The target is an HMG box domain-containing protein from Chlorella ohadii, or possibly one domain of it: MRLPAEKEAAREAAREVQTKWRANMSPAEKEAYREAMNEAQRTYRVNMSPAEKEAMNEARRDKRVNMSPAEKEAYREADRNKKKARTH

The starting design is a minibinder of 76 residues: FSPAIYGLFRELRAKLAAADDPAAGLALLEEYQDKVIEEVADSGIDYTEEEITRMFSILGGLFVAFVREYKRRMAQ

Predicted starting complex, target first:
Amino acid sequence: MRLPAEKEAAREAAREVQTKWRANMSPAEKEAYREAMNEAQRTYRVNMSPAEKEAMNEARRDKRVNMSPAEKEAYREADRNKKKARTH
Amino acid sequence: FSPAIYGLFRELRAKLAAADDPAAGLALLEEYQDKVIEEVADSGIDYTEEEITRMFSILGGLFVAFVREYKRRMAQ
Repeated sequence: MRLPAEKEAAREAAREVQTKWRANMSPAEKEAYREAMNEAQRTYRVNMSPAEKEAMNEARRDKRVNMSPAEKEAYREADRNKKKARTH
Repeated sequence: FSPAIYGLFRELRAKLAAADDPAAGLALLEEYQDKVIEEVADSGIDYTEEEITRMFSILGGLFVAFVREYKRRMAQ
């Protein structure tokens, strides 16, 4: 059984190996890994549709509606500035 | 490698087979990289740097293979 300090040291060593692995991949591995990462990012962009952006905007709006009394006072100040800055 | 480490490889492969898209696959890869780190930290086994590097290489290879298969299916 390892002591907590020994576990933390082992974790940090393994993270350093992870960093070295990423830096020292062969050219073929780097190309394959990068292409796969790009595909994951493309999927994110495709999945961030107008509907996803609208859901994010609704979450911000819902936050304002569901604020406590103290939060409403801070919101009133921020909302005044937002409306002045926003084109509607 | 220990049975726990081989278990992580099998788990990731199975979860990638059920993953919907490359973004979900990347999240799984990142999750299992962390699981390997924790298993190495918790195991009491003194894995060499080479062995740990191989673990990350295997996880990365599973992710890459999954994304390639995904792209192949989408091209049909």

The site is mostly helical. One stretch of the target presents the basic residues K7, R11, R15 and K20 around A14, V17, Q18 and W21, while another runs from A32 to N47. The binder lays its second and third helices against these surfaces, and the loop between them meets target R2. Every structure and every effect on binding described here is computed rather than measured.

Predicted affinity following E30I turns out higher. Position 30 lies in the binder's second helix, and in this comparison neither glutamate nor isoleucine keeps hold of the target, so the contacts do not explain the gain. Removing a charge or adding nonpolar surface may suit the surroundings. This mutant becomes the running best.

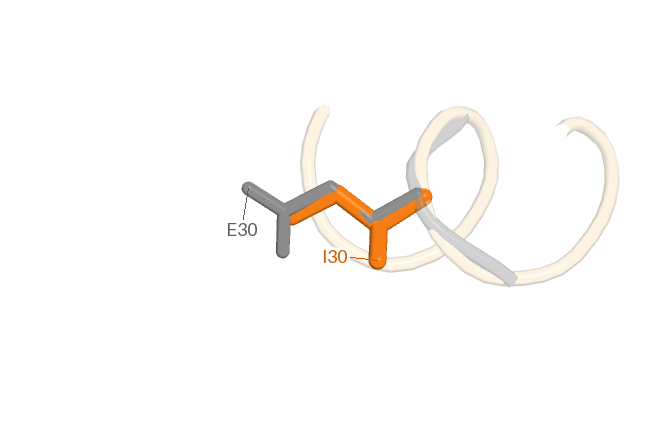
E30I is shown with the old side chain gray and the new one orange; target residues, blue in close-ups, are too distant to appear here. Here and below, any dashes link polar atoms that lie close in one sampled model; a bond that most other predictions lack is treated as absent in the text.

Upon D46E, the complex is predicted to form about as readily. This loop aspartate pairs with target R2 in the starting design, but it has no stable partner in the running best. Glutamate carries the same charge one methylene farther out and finds none either. The binder keeps D46.

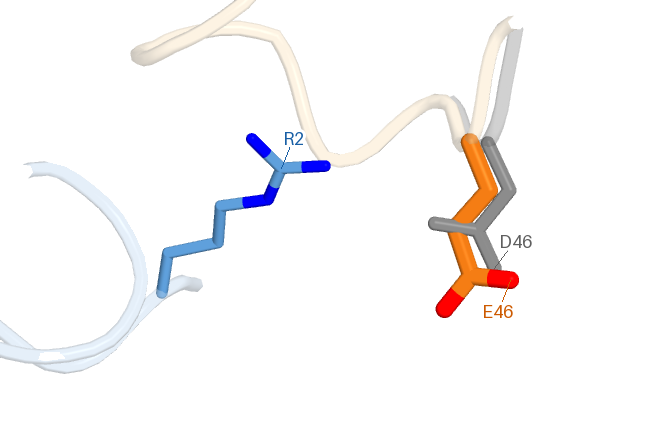
Binder mutation D46E is shown beside target R2.

According to the structural model, L29F/K71M increases binding to the target. In the second helix, L29 rests against target Y33, whereas F29 meets target W21. In the third helix, M71 lies against target E39 as the lysine does, but without the charge. Binder S57 also gains a hydrogen bond to W21. Closer engagement of that tryptophan is a plausible cause, although neither mutation can be credited alone. Both join E30I in the running best.

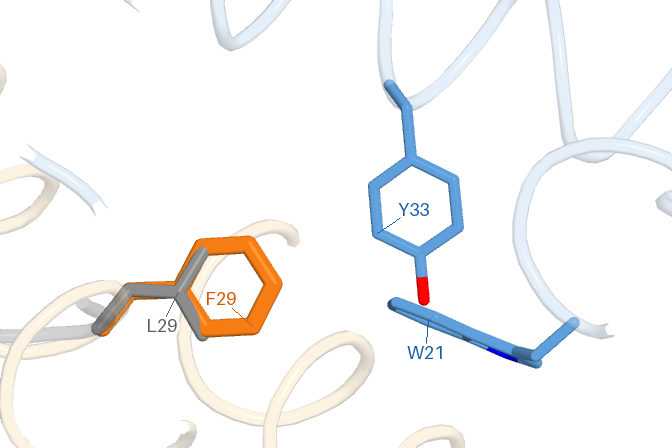
Binder mutation L29F is shown with target W21 and Y33.

M71R is a predicted loss for binding. Arginine keeps the contact with target E39 and adds a salt bridge to it, while binder V64 loses touch with target Y33. An exposed ion pair often recovers little of the cost of shedding water and ordering a long side chain, which may be why neutral methionine fares better. M71 stays.

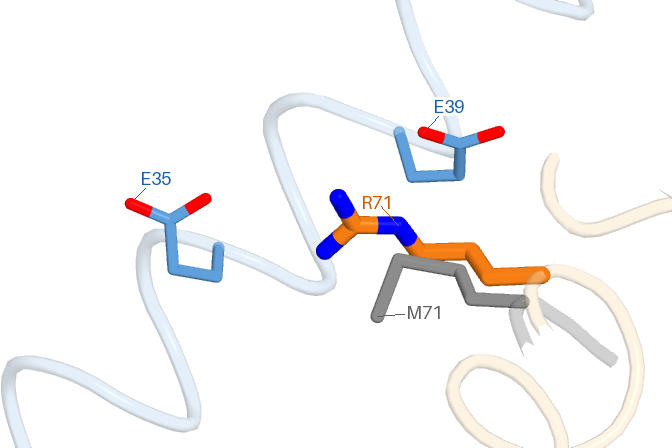
Binder mutation M71R is shown with target E35 and E39.

Computed affinity following D46E, now tested alongside F29 and M71, turns out essentially unchanged. Once again, neither acidic side chain holds on to the target. The extra reach appears to offer this loop nothing in either background, and the mutation is dropped.

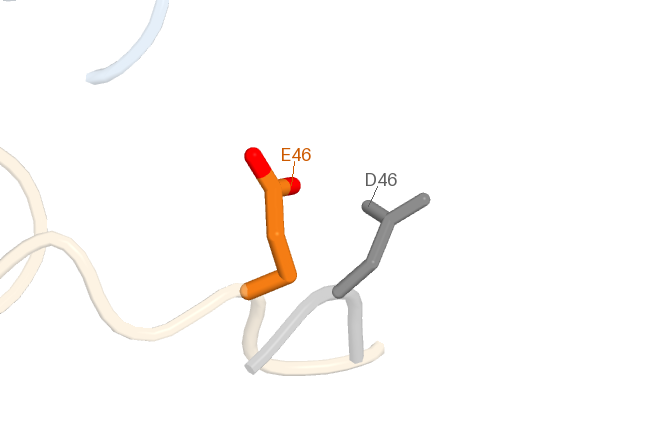
Binder mutation D46E is shown with no target residue near enough to draw.

Upon Q33E/D46E, the modelled complex forms about as readily as the running best does. Binder Q33, in the second helix, hydrogen-bonds to target Q18. Glutamate preserves that bond, adds one to target H88 and forms a salt bridge with target R22, while binder E46 only grazes target R2. Meanwhile, binder S57 loses its bond to target W21, and binder V64 its contact with target Y33. The gains and losses may cancel, and neither mutation is kept.

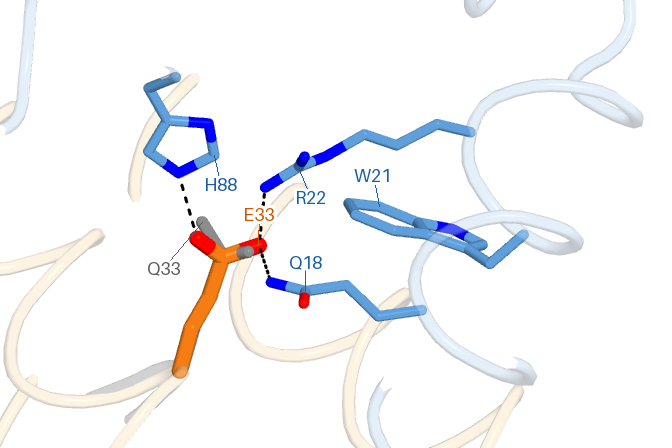
Binder mutation Q33E is shown among target Q18, W21, R22 and H88.

In the model, V67Y decreases binding to the target. The valine in the third helix fits against target A36 and E39, while the much larger tyrosine lies against A32 and E35. The binder shifts, making new contacts through P22, A23 and L26, but its D21 lets go of target T43 and N47. The ring probably does not fit where the helices approach closely, so a local change disturbs other parts of the interface. V67 is retained.

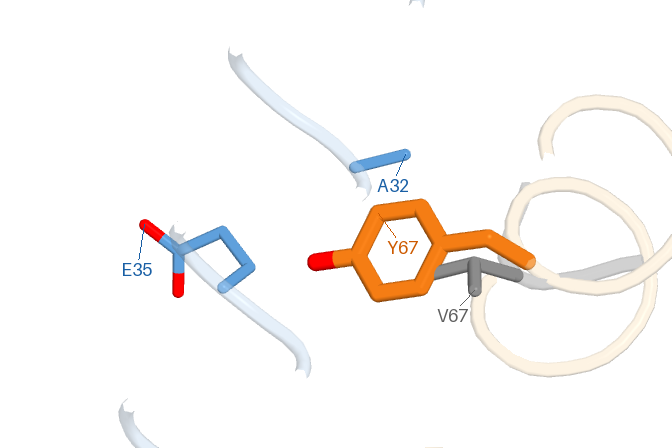
V67Y is shown with target A32 and E35, with the old binder laid onto the new pose.

I37Y/E49D is a large loss for predicted binding. In the running best, I37 of the second helix nestles among target R11, A14 and R15, and E49 of the third helix touches target V17 and pairs with K20. The mutant cannot be placed reliably on the target, so its contacts are unknown. Tyrosine may crowd the space over A14, and aspartate may fall short of K20, but the two effects cannot be separated. Both mutations are discarded.

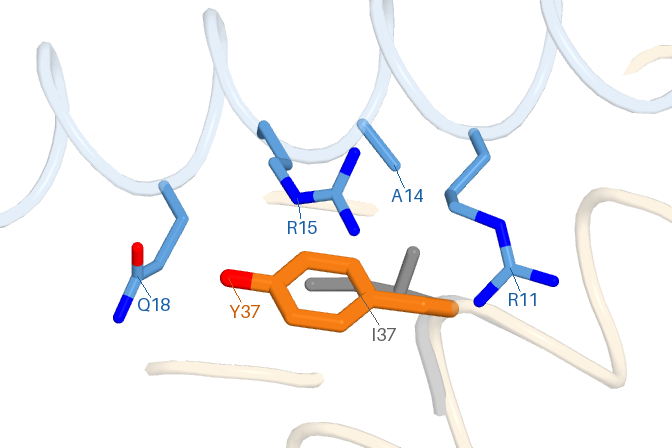
Binder mutation I37Y is shown with target R11, A14, R15 and Q18.

Expected affinity following P22H/F56N turns out far lower. Binder F56, in the third helix, covers target V17, Q18 and W21. Asparagine still reaches Q18 and W21, even hydrogen-bonding to Q18, but gives up V17. At the start of the second helix, P22 sits against target E39, A40 and T43, whereas histidine meets A36 and E39. The binder moves, and its D21 and A23 lose their hydrogen bonds to the target. Losing the broad aromatic surface, the rigid proline or both could account for the drop. The running best stands.

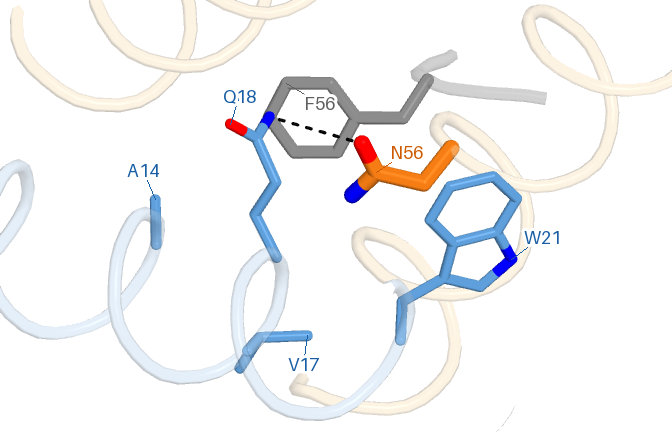
Binder mutation F56N is shown with target A14, V17, Q18 and W21.

Upon A18E/I30Q, the complex is expected to form less readily. Position 18, in the binder's first helix, has no lasting contact as either alanine or glutamate. In the current running best, I30 leans on target H88, and glutamine loses that contact; binder V64 also parts from target Y33. A preference for a nonpolar residue at 30 would fit both this result and E30I, although A18E may contribute. Neither mutation is adopted.

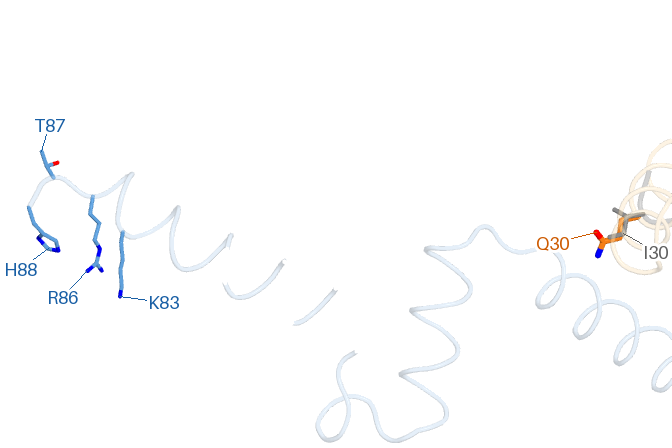
Binder mutation I30Q is shown near target K83, R86, T87 and H88.

According to the model, G44A/S57A leaves binding largely unaffected. Loop residue G44 only brushes target R2, and alanine loses that touch while neighboring binder S43 gains a backbone hydrogen bond to R2. In the third helix, S57A removes the hydroxyl that bonds to target W21, leaving a faint contact. Binder V64 again leaves target Y33. The serine's bond seems to be worth little, unless the change in the loop compensates for it. The running best is unchanged.

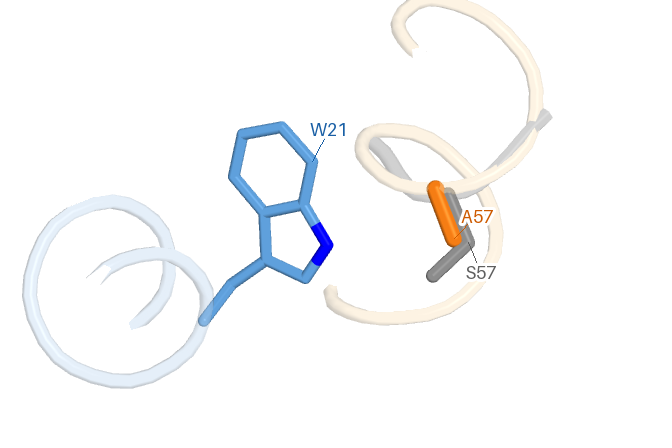
Binder mutation S57A is shown next to target W21.

I37V is predicted to be binding-neutral. Valine is one carbon smaller than isoleucine but is likewise branched next to the backbone, and it touches the same target residues, R11, A14 and R15. A compact aliphatic group appears sufficient for a surface made of an alanine and the stems of arginines. With no gain, I37 stays.

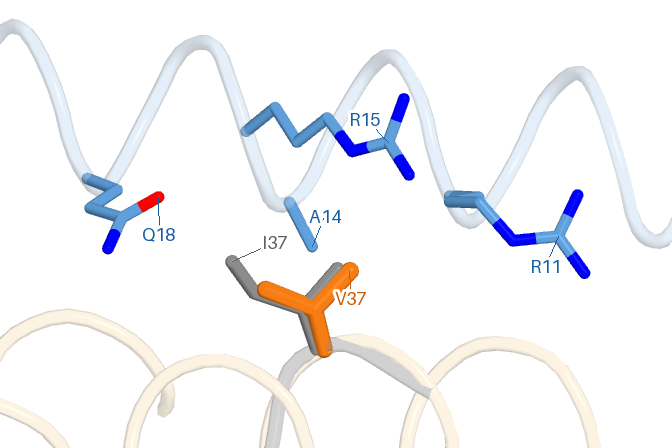
I37V is shown with target R11, A14, R15 and Q18, with the old binder superimposed on the new pose.

Modelled affinity following F29L/G60S turns out about the same. Restoring leucine at binder position 29 gives up the contact with target W21 and leaves only a glancing one with target Y33. In the third helix, G60 scarcely reaches Y33, while its serine replacement settles against W21. Either serine makes up for the missing ring, or F29 contributes little in the first place. The running best keeps F29 and G60.

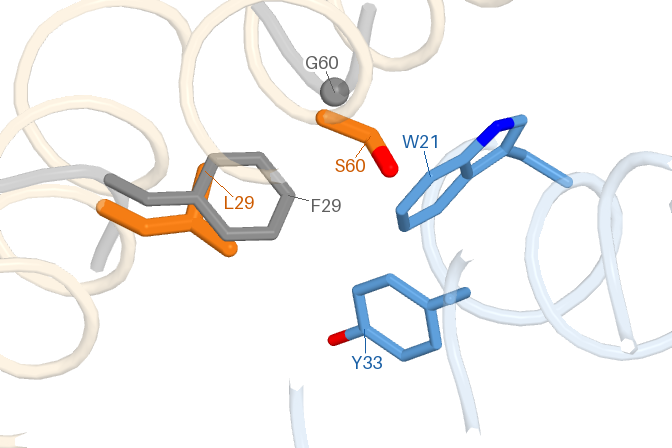
Binder mutations F29L and G60S are shown with target W21 and Y33.

Upon A23S/I30Q, the computed complex forms less readily. Serine at 23, early in the binder's second helix, reproduces alanine's backbone hydrogen bond to target T43 and its contact with Y44. Glutamine at 30 again loses target H88, and binder V64 loses target Y33. Two mutants sharing I30Q now fall behind, which points toward that mutation, though it is not tested alone. A23 and I30 remain.

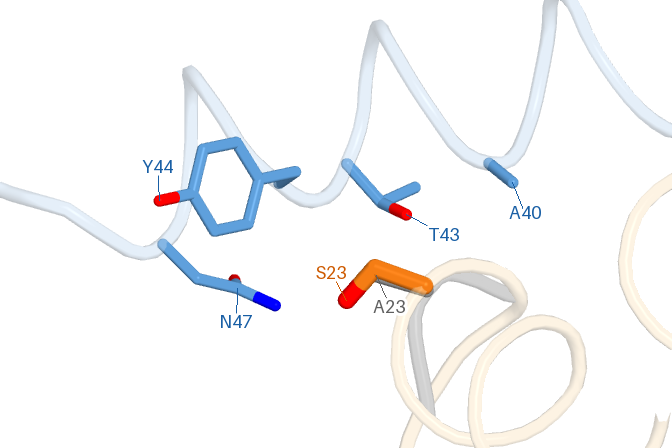
Binder mutation A23S is shown with target A40, T43, Y44 and N47.

The structural model indicates that E38L leaves binding essentially unaffected. Glutamate in the second helix both lies along target R11 and forms a salt bridge with it. Leucine keeps only the packing, and the salt bridge from binder D42 to target K7 also disappears. These ion pairs presumably add little net stability, or leucine's nonpolar contact repays their loss. The mutation is not carried forward.

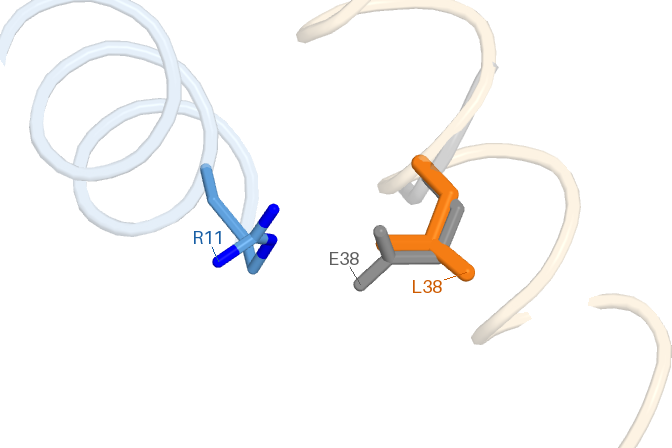
Binder mutation E38L is shown against target R11.

D21S/M71W is a loss for modelled binding. Binder D21, in the loop before the second helix, touches target T43 and hydrogen-bonds to N47, and the shorter serine does neither. Tryptophan at 71 merely skims target E35, E39 and R42, where methionine rests on E39. The binder slips much as it does with V67Y, and its P22 and A23 lose their interactions with target T43. A missing polar anchor, excess bulk or both may be responsible. Neither mutation is kept.

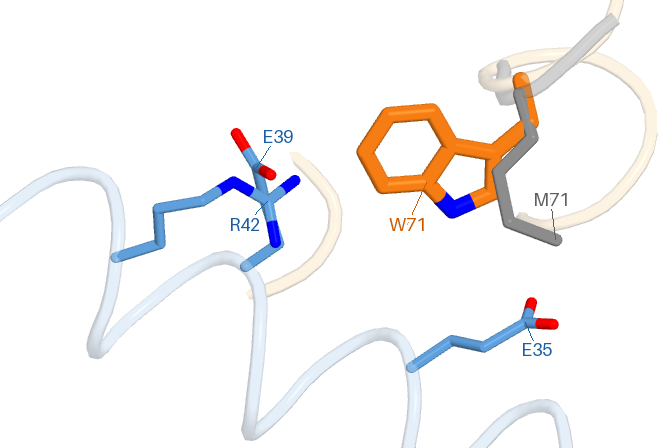
M71W is shown with target E35, E39 and R42, with the old binder overlaid on the new pose.

Predicted affinity following F1P turns out much higher. The binder's first residue has no persistent contact with the target as either phenylalanine or proline, so the contacts do not explain this large gain. Proline might favor an orderly start to the first helix, but that is conjecture. Binder V64 loses target Y33 here too, which makes that contact a poor explanation for the earlier setbacks. This mutant becomes the running best.

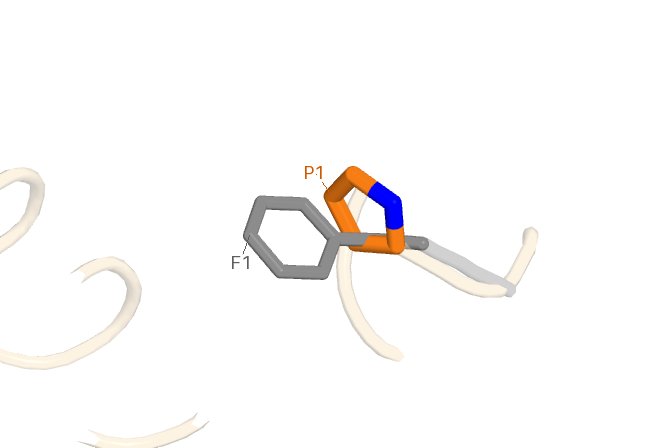
Binder mutation F1P is shown with no target residue within drawing distance.

The best design overall is F1P/L29F/E30I/K71M, which is predicted to bind far better than the starting design and has a confidently modelled interface: PSPAIYGLFRELRAKLAAADDPAAGLALFIEYQDKVIEEVADSGIDYTEEEITRMFSILGGLFVAFVREYMRRMAQ

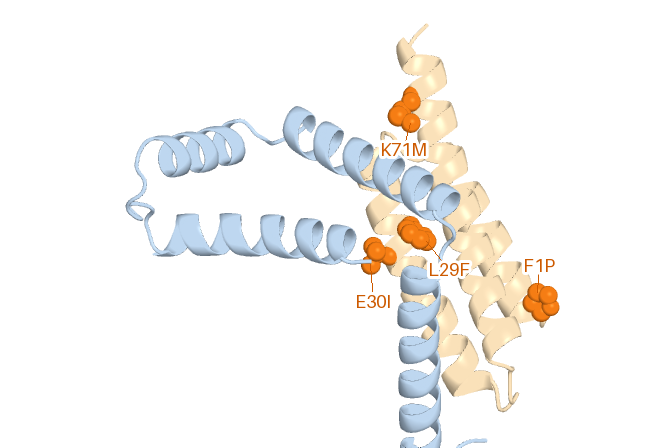
The whole final complex is shown with the target pale blue, the binder pale orange and the side chains that differ from the start as orange spheres.

For this target, the predictions favor a binder with well-sized nonpolar side chains along its second and third helices. Binder position 37 accepts isoleucine or valine against target R11, A14 and R15, and position 67 does better with valine than tyrosine against target A36 and E39. The best design keeps aromatic F56 over target V17, Q18 and W21, although the evidence for it comes from a double mutant. Isoleucine is favored at 30, where it ends up against target A85 and H88, and methionine is preferred to arginine at 71 despite the target's nearby E35 and E39. Binder F29, which rests on target Y33 in the final complex, can give way to leucine when S60 accompanies it.

Around this packing, the favored designs keep binder D21, P22 and A23 seated near target T43 and N47, and binder E49 paired with target K20. The mutants seen to shift away from that seat all have weaker predicted binding. There is more latitude at binder positions 33, 38, 44, 46 and 57, and proline is strongly favored over phenylalanine at position 1, outside the interface. The predictions argue against a bulky ring at 67 and, less certainly because the mutations come in pairs, against large rings at 37 or 71 and polar replacements at 30 or 56. They also give no reason to add a salt bridge for its own sake, since neither mutant that gains one improves in computed binding.